Sequence variants of a nanobody designed against protein Rep

The target is protein Rep from Enterobacteriaceae.

Target sequence: PDARWMFLTLTVRNCAIGELGEILNRMNAAFQRLKDRKEFRPVQGWIRTTEVTRSSDGSAHPHFHTLMMVPPSMLSGDGYVKHARWVELWRECLRVSYDPNVDVQAVKPRKP

Starting nanobody, numbered sequentially along the chain: QVQLVESGGGLVQPGGSLRLSCAASGFTFSSYIMTWVRQAPGKGPEWIATILTDGGTVYDDSTKGRFTISRDNAKNTLYLQMTSLKPEDTALYYCAKIDFTGGFDADFLSGYRGPGTQVTVSS

Predicted structure:
């Protein structure tokens, strides 16, 4: 099919290692809310992986890496979502007062 | 019934190479996007690479340049060629069939993956 690909990285601010389970649960709940938002509806499918990195101060930095299959309209048409809107959506879904880091990139699969 | 069976893992020294295979049956292999995922002890699943039905590939940054995903639709087999292996690559490696009709969360691979093949990179 004539599909396009996007890579979406969703983060929260660093947390103590002991808080990680609760934070991951909140992130999972937030992702479920994000899937229900109108901006996410054109996404045809996705693969999400959870990664946790450690900062130099010993805190944990959890994030979701999501590969998304999308229609062309999400890259350059009526369904396009600006980076700032992705940040706003994720913040709203997380229900936090700070702006979380989000990275969004169009992905071009390597040719065979 | 869908079956995925991984093989080719083993013990290898740092800098070494391995080729993993995933034999698929019970579905039309050529019609599905296929993925390699790994899980190290004490960690959640980690996406490695995905191969599209037309052969296009997408890689996670941590293994880009060292790992190559490929498929042979005639043999219903998915491959992962790994080179320049590091101790942090030690993990149980799974292949997964991707169904894009409802999303796919790598953290919940039961029923869509094989039992995995162990890769251990150690001196």
């Amino acid at each position: 099919p004539d599909a396009r690909w996007m890579f979406l990285t969703l983060t929260v601010r660093n947390c103590a290692i002991g808080e990680l389970g609760e934070i991951l649960n909140r992130m999972n709940a937030a992702f479920q809310r994000l899937k229900d938002r109108k901006e996410f509806r054109p996404v045809q499918g996705w693969i999400r992986t959870t990664e946790v990195t450690r900062s130099s101060d010993g805190s944990a930095h959890p994030h979701f890496h999501t590969l998304m299959m999308v229609p062309p309209s999400m890259l350059s048409g009526d369904g396009y979502v600006k980076h700032a809107r992705w940040v706003e959506l994720w913040r709203e879904c997380l229900r936090v007062s700070y702006d979380p880091n989000v990275d969004v990139q169009a992905v071009k699969p390597r040719k065979p | 019934q869908v079956q995925l069976v991984e093989s080719g893992g083993g013990l290898v020294q740092p800098g070494g190479s391995l080729r993993l295979s995933c034999a698929a049956s019970g579905f039309t292999f050529s019609s599905y996007i296929m993925t390699w995922v790994r899980q190290a002890p004490g960690k959640g699943p980690e996406w490695i690479a995905t191969i599209l039905t037309d052969g296009g590939t997408v890689y996670d940054d941590s293994t880009k340049g060292r790992f190559t995903i490929s498929r042979d639709n005639a043999k219903n087999t998915l491959y992962l060629q790994m080179t320049s292996l590091k101790p942090e690559d030690t993990a149980l490696y799974y292949c997964a069939k991707i169904d894009f009709t409802g999303g796919f969360d790598a953290d919940f691979l039961s029923g869509y993956r094989g039992p995995g093949t162990q890769v251990t990179v150690s001196s």

Every structure and binding effect described here is a computational prediction, not a measurement.

Step 1 changes the binder's T to Y at position 35, G to K at position 55 and T to V at position 57. The variant is predicted to bind less tightly than the starting design, which remains the baseline. Originally, binder T35 grazes target I47, G55 grazes target R110 and P112, and T57 forms a backbone hydrogen bond with target R110. The variant cannot be placed reliably, so contacts do not explain the loss.

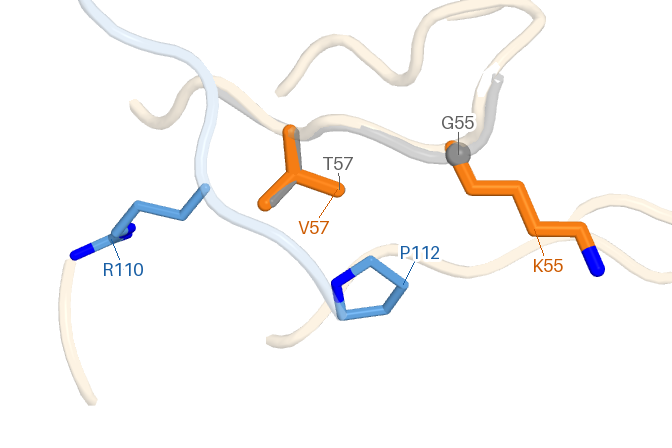
T to V at position 57 and G to K at position 55 near target R110 and P112, with old side chains gray, new ones orange and target residues blue. Each close-up shows one of several predicted models, with close polar atoms joined by dashes; only those that persist from model to model count as bonds in the text.

Step 2 changes V to I at position 58, T to K at position 101 and G to K at position 102. Predicted affinity improves, and the variant becomes the baseline. In CDR2, I58 keeps target L67 and P109 and trades target V107 for W5. In CDR3, position 101 still only brushes target Q44, and position 102 has no stable partner. The larger isoleucine may fill the hydrophobic patch better, but its effect is not isolated.

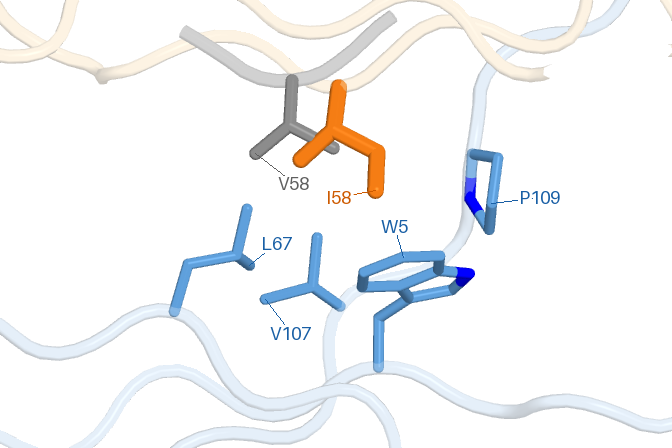
V to I at position 58, with target W5, L67, V107 and P109.

Step 3 changes G to R at position 56 and A to T at position 106. Computed affinity afterwards is higher, and both are carried forward. Binder R56 rests against target P109 and R110, which glycine only skims, and binder K64 also settles against R110. Binder T106 keeps the backbone pairing with target R48 and adds a side-chain hydrogen bond to that residue's backbone. Either change could contribute.

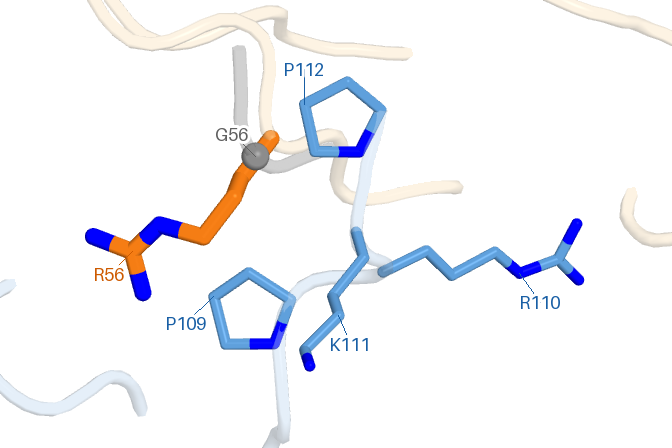
G to R at position 56, with target P109 through P112.

Step 4 changes I to M at position 58, F to S at position 100 and F to W at position 104. Modelled engagement likely fades, and the baseline stands. Binder F100 spans target W5, G45, W46, I47, L67 and M69, whereas the small, polar serine reaches only M69. Binder W104 takes over much of that surface but loses the backbone bond to target R48, while M58 exchanges target L67 for V107. The replacement ring apparently does not compensate.

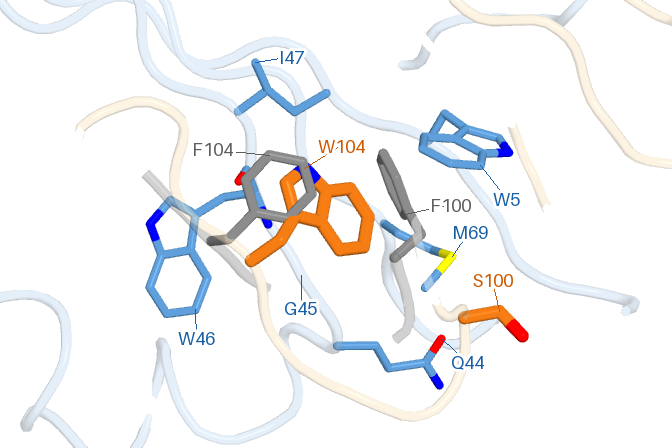
F to W at position 104 and F to S at position 100, the old binder overlaid on the new pose, with target W5, W46, I47 and M69.

Step 5 changes D to M at position 54 and R to W at position 56. The predicted effect is to reduce binding, so neither is kept. Position 54 has only marginal contact with target P112 in both forms. Binder W56 retains target P109 and R110 and adds K111 and P112, while framework W47 loses target I47. These contacts offer no clear explanation.

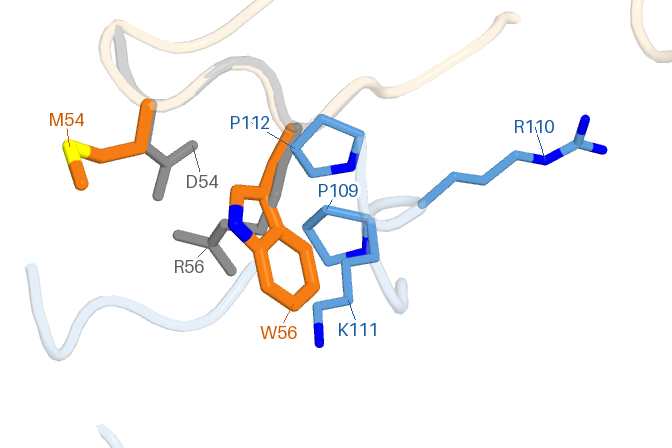
R to W at position 56 and D to M at position 54, with target P109 through P112.

Step 6 changes L to F at position 52, T to I at position 57 and F to G at position 104. According to the prediction, binding decreases greatly, and the baseline is retained. In the baseline, L52 lies against target W5 and P109, T57 bonds to the target R110 backbone, and F104 covers target I47 while pairing with the W46 and R48 backbones. Crowding at 52 or flexibility at 104 could be responsible, but the variant yields no dependable structure to inspect.

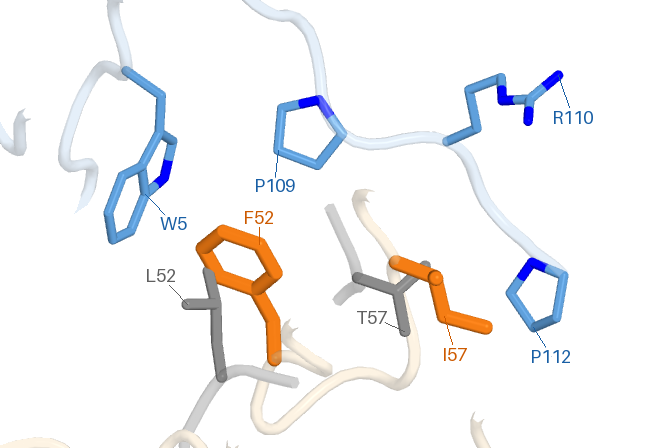
T to I at position 57 and L to F at position 52, with target W5, P109, R110 and P112.

Step 7 changes D to N at position 107. Taken alone, this change is expected to make binding much tighter, and it enters the baseline. The aspartate hydrogen-bonds to target T50, which the asparagine only brushes. Elsewhere, binder K102 gains a backbone bond with target W46, and binder K64 no longer lies against the like-charged target R110. Removing the negative charge may let CDR3 settle better along the target strand, although the local contact does not explain so large a gain.

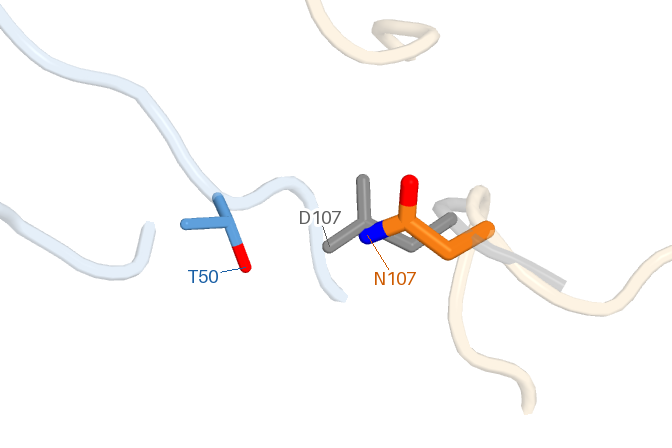
D to N at position 107, with target T50.

Step 8 changes L to K at position 52 and K to A at position 102. Predicted affinity worsens sharply, and both are dropped. Binder K52 keeps target W5 but loses P109, and A102 lacks the backbone bond to target W46. A charged side chain probably suits the nonpolar W5 and P109 surface poorly, though either loss could matter.

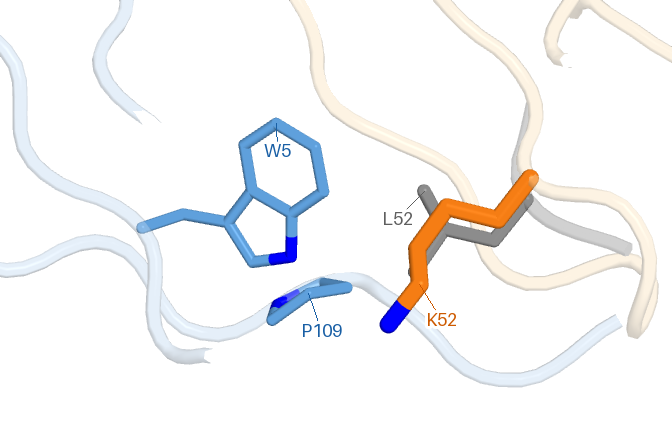
L to K at position 52, with target W5 and P109.

Step 9 changes G to Y at position 55 and F to L at position 100. Computed affinity afterwards is much reduced, leaving the baseline in place. Binder Y55 sits more fully against target P112, but L100 retains only target M69 from the broad phenylalanine footprint. Backbone bonds to target G45 and W46 also disappear, suggesting that the ring helps position the loop.

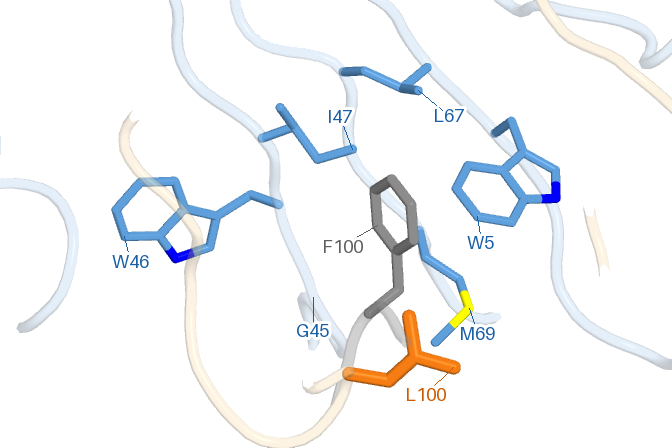
F to L at position 100, with target W5, G45, W46, I47, L67 and M69.

Step 10 changes L to M at position 52, I to L at position 58 and K to N at position 102. Modelled engagement likely weakens, and none is adopted. Binder M52 and N102 preserve their predecessors' contacts, but L58 trades target F7 for V107, and binder F104 loses its packing against target I47. Side-chain shape may therefore matter even between similar hydrophobic residues.

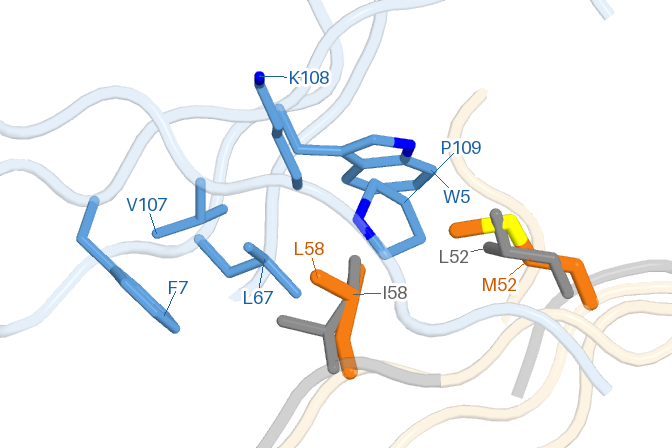
I to L at position 58 and L to M at position 52, with target W5, F7, L67, V107 and P109.

Step 11 changes R to L at position 56, G to K at position 103 and F to I at position 104. The predicted effect is to cut binding substantially, so the baseline holds. Binder L56 adds target K111, and K103 meets target Q44. However, I104 makes no lasting contact, giving up target I47 and the backbone bonds to W46 and R48, and binder K102 also releases W46. This loss of strand pairing plausibly outweighs the additions.

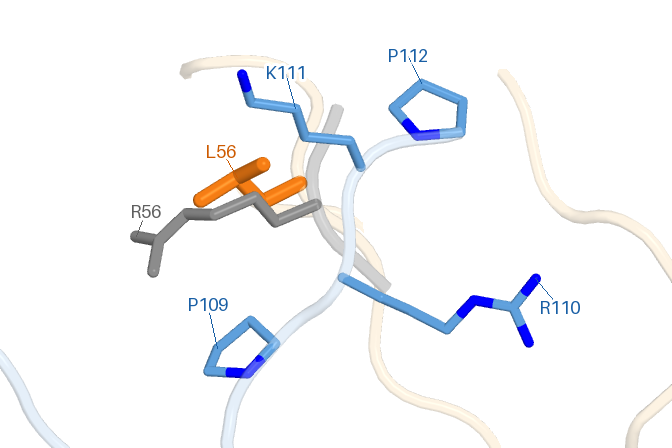
R to L at position 56, with target P109 through P112.

Step 12 changes R to W at position 56 alone. According to the prediction, binding decreases greatly, and arginine stays. Tryptophan again extends from target P109 and R110 to K111 and P112, but binder L52 loses target P109 and binder F104 leaves target I47. The bulky ring may gain its contacts at the expense of the fit elsewhere.

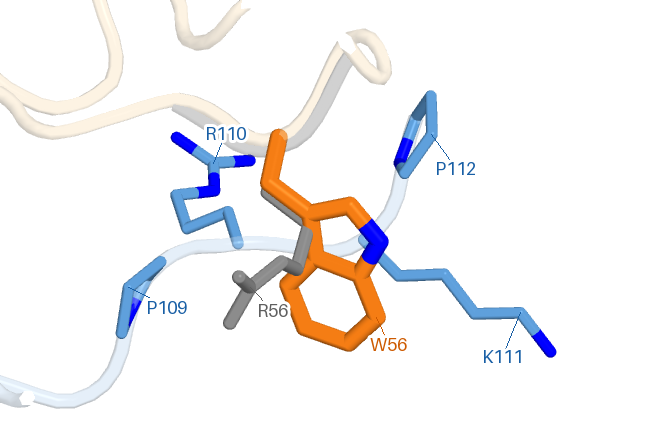
R to W at position 56, with target P109 through P112.

Step 13 changes G to Y at position 55 and T to S at position 106. The variant is expected to bind far less tightly than the baseline and is set aside. Binder Y55 again leans on target P112. Binder S106 keeps both hydrogen bonds to target R48 but, lacking the threonine methyl group, loses target I47. Binder F100 also loses target L67, and K102 its bond to target W46. The methyl may help seat CDR3, although tyrosine could share responsibility.

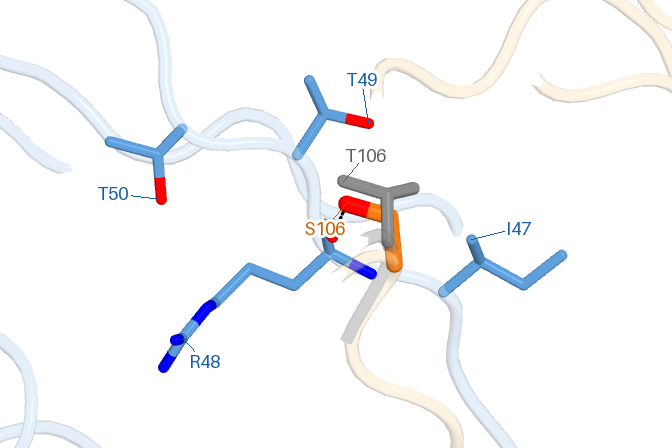
T to S at position 106, with target I47 through T50.

Step 14 changes T to G at position 106. Predicted affinity worsens markedly, so threonine is retained. Glycine preserves the backbone pairing with target R48 but forfeits the side-chain hydrogen bond and the contact with target I47. Framework W47 also loses its bond to target T49, and binder F100 loses target L67. The threonine side chain thus appears to support both its own site and the surrounding interface.

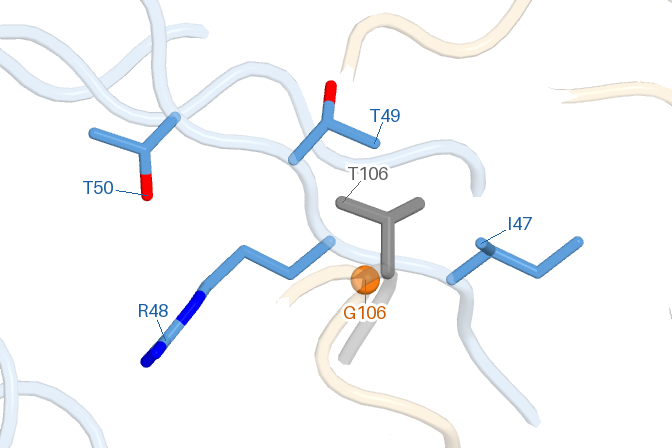
T to G at position 106, with target I47 through T50.

Step 15 changes G to F at position 55. Computed affinity afterwards is essentially unchanged, and the baseline keeps glycine. The ring makes fuller contact with target P112, while binder K64 returns beside the like-charged target R110. These effects may cancel, or contact with P112 may simply be worth little.

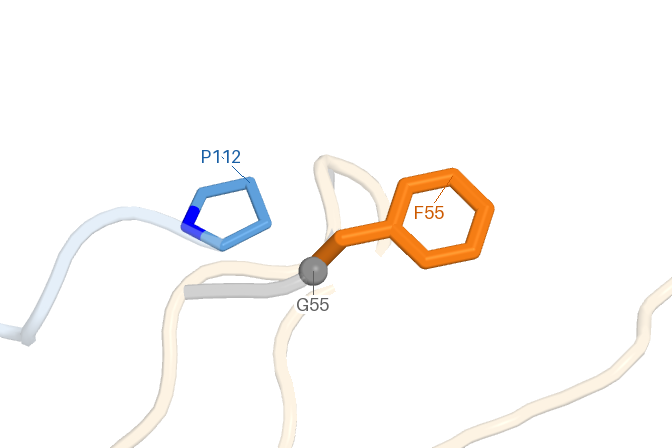
G to F at position 55, with target P112.

Step 16 changes F to L at position 100, G to A at position 103 and F to V at position 104. Modelled engagement likely falls steeply, and the baseline stands. Binder L100 keeps its backbone bond to target G45, but its packing shrinks to W5 and I47. Binder A103 meets target W46, yet V104 loses target I47 and both backbone bonds, and binder K102 releases W46. The smaller aliphatic residues seem unable to hold the loop as the phenylalanines do.

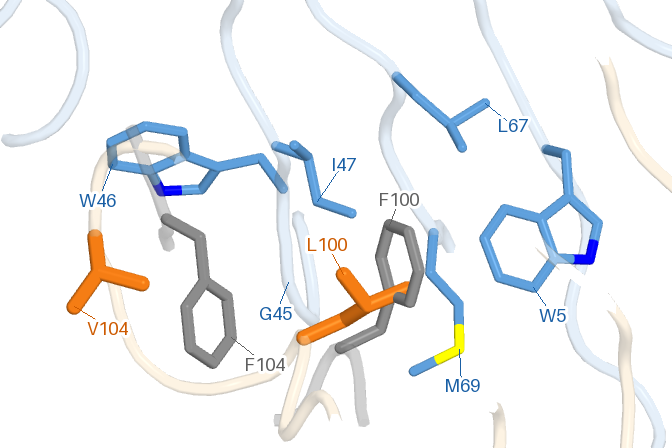
F to L at position 100 and F to V at position 104, with target W5, G45, W46, I47, L67 and M69.

The best design overall is the step 7 variant, which differs from the start by R56, I58, K101, K102, T106 and N107. It is predicted to bind far better than the start, with a confidently modelled interface.

Final sequence: QVQLVESGGGLVQPGGSLRLSCAASGFTFSSYIMTWVRQAPGKGPEWIATILTDGRTIYDDSTKGRFTISRDNAKNTLYLQMTSLKPEDTALYYCAKIDFKKGFDTNFLSGYRGPGTQVTVSS

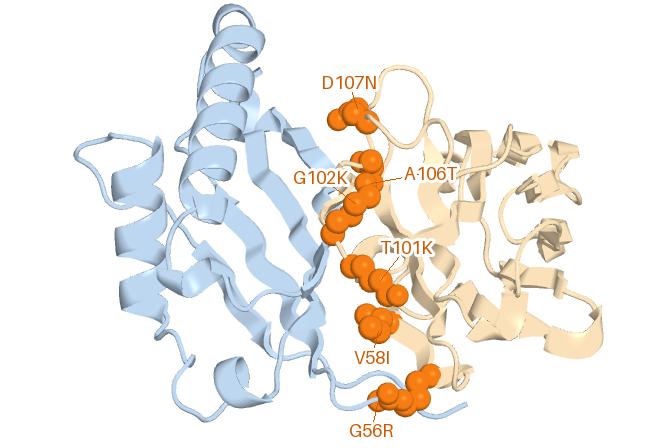
The final complex, with the target pale blue, the binder pale orange and side chains that differ from the start as orange spheres.

The predictions favor a binder whose CDR3 pairs with the backbone of target G45, W46 and R48 while covering the adjacent hydrophobic surface. Phenylalanine appears best suited to binder positions 100 and 104, although neither is varied alone. Threonine at 106 supplies both a hydrogen bond and nonpolar contact, neutral asparagine is preferred to aspartate at 107, and binder D105, never varied, forms a salt bridge with target R48.

Around target W5, F7, L67 and P109, the favored arrangement uses hydrophobic binder L52 and I58, supported by I33 and W47, with R56 and the T57 backbone engaging target R110. The predictions argue against tryptophan at 56 and glycine at 106 and, less directly, against lysine at 52, serine at 106 and replacing either CDR3 phenylalanine. Added bulk toward target K111 and P112 brings no computed benefit.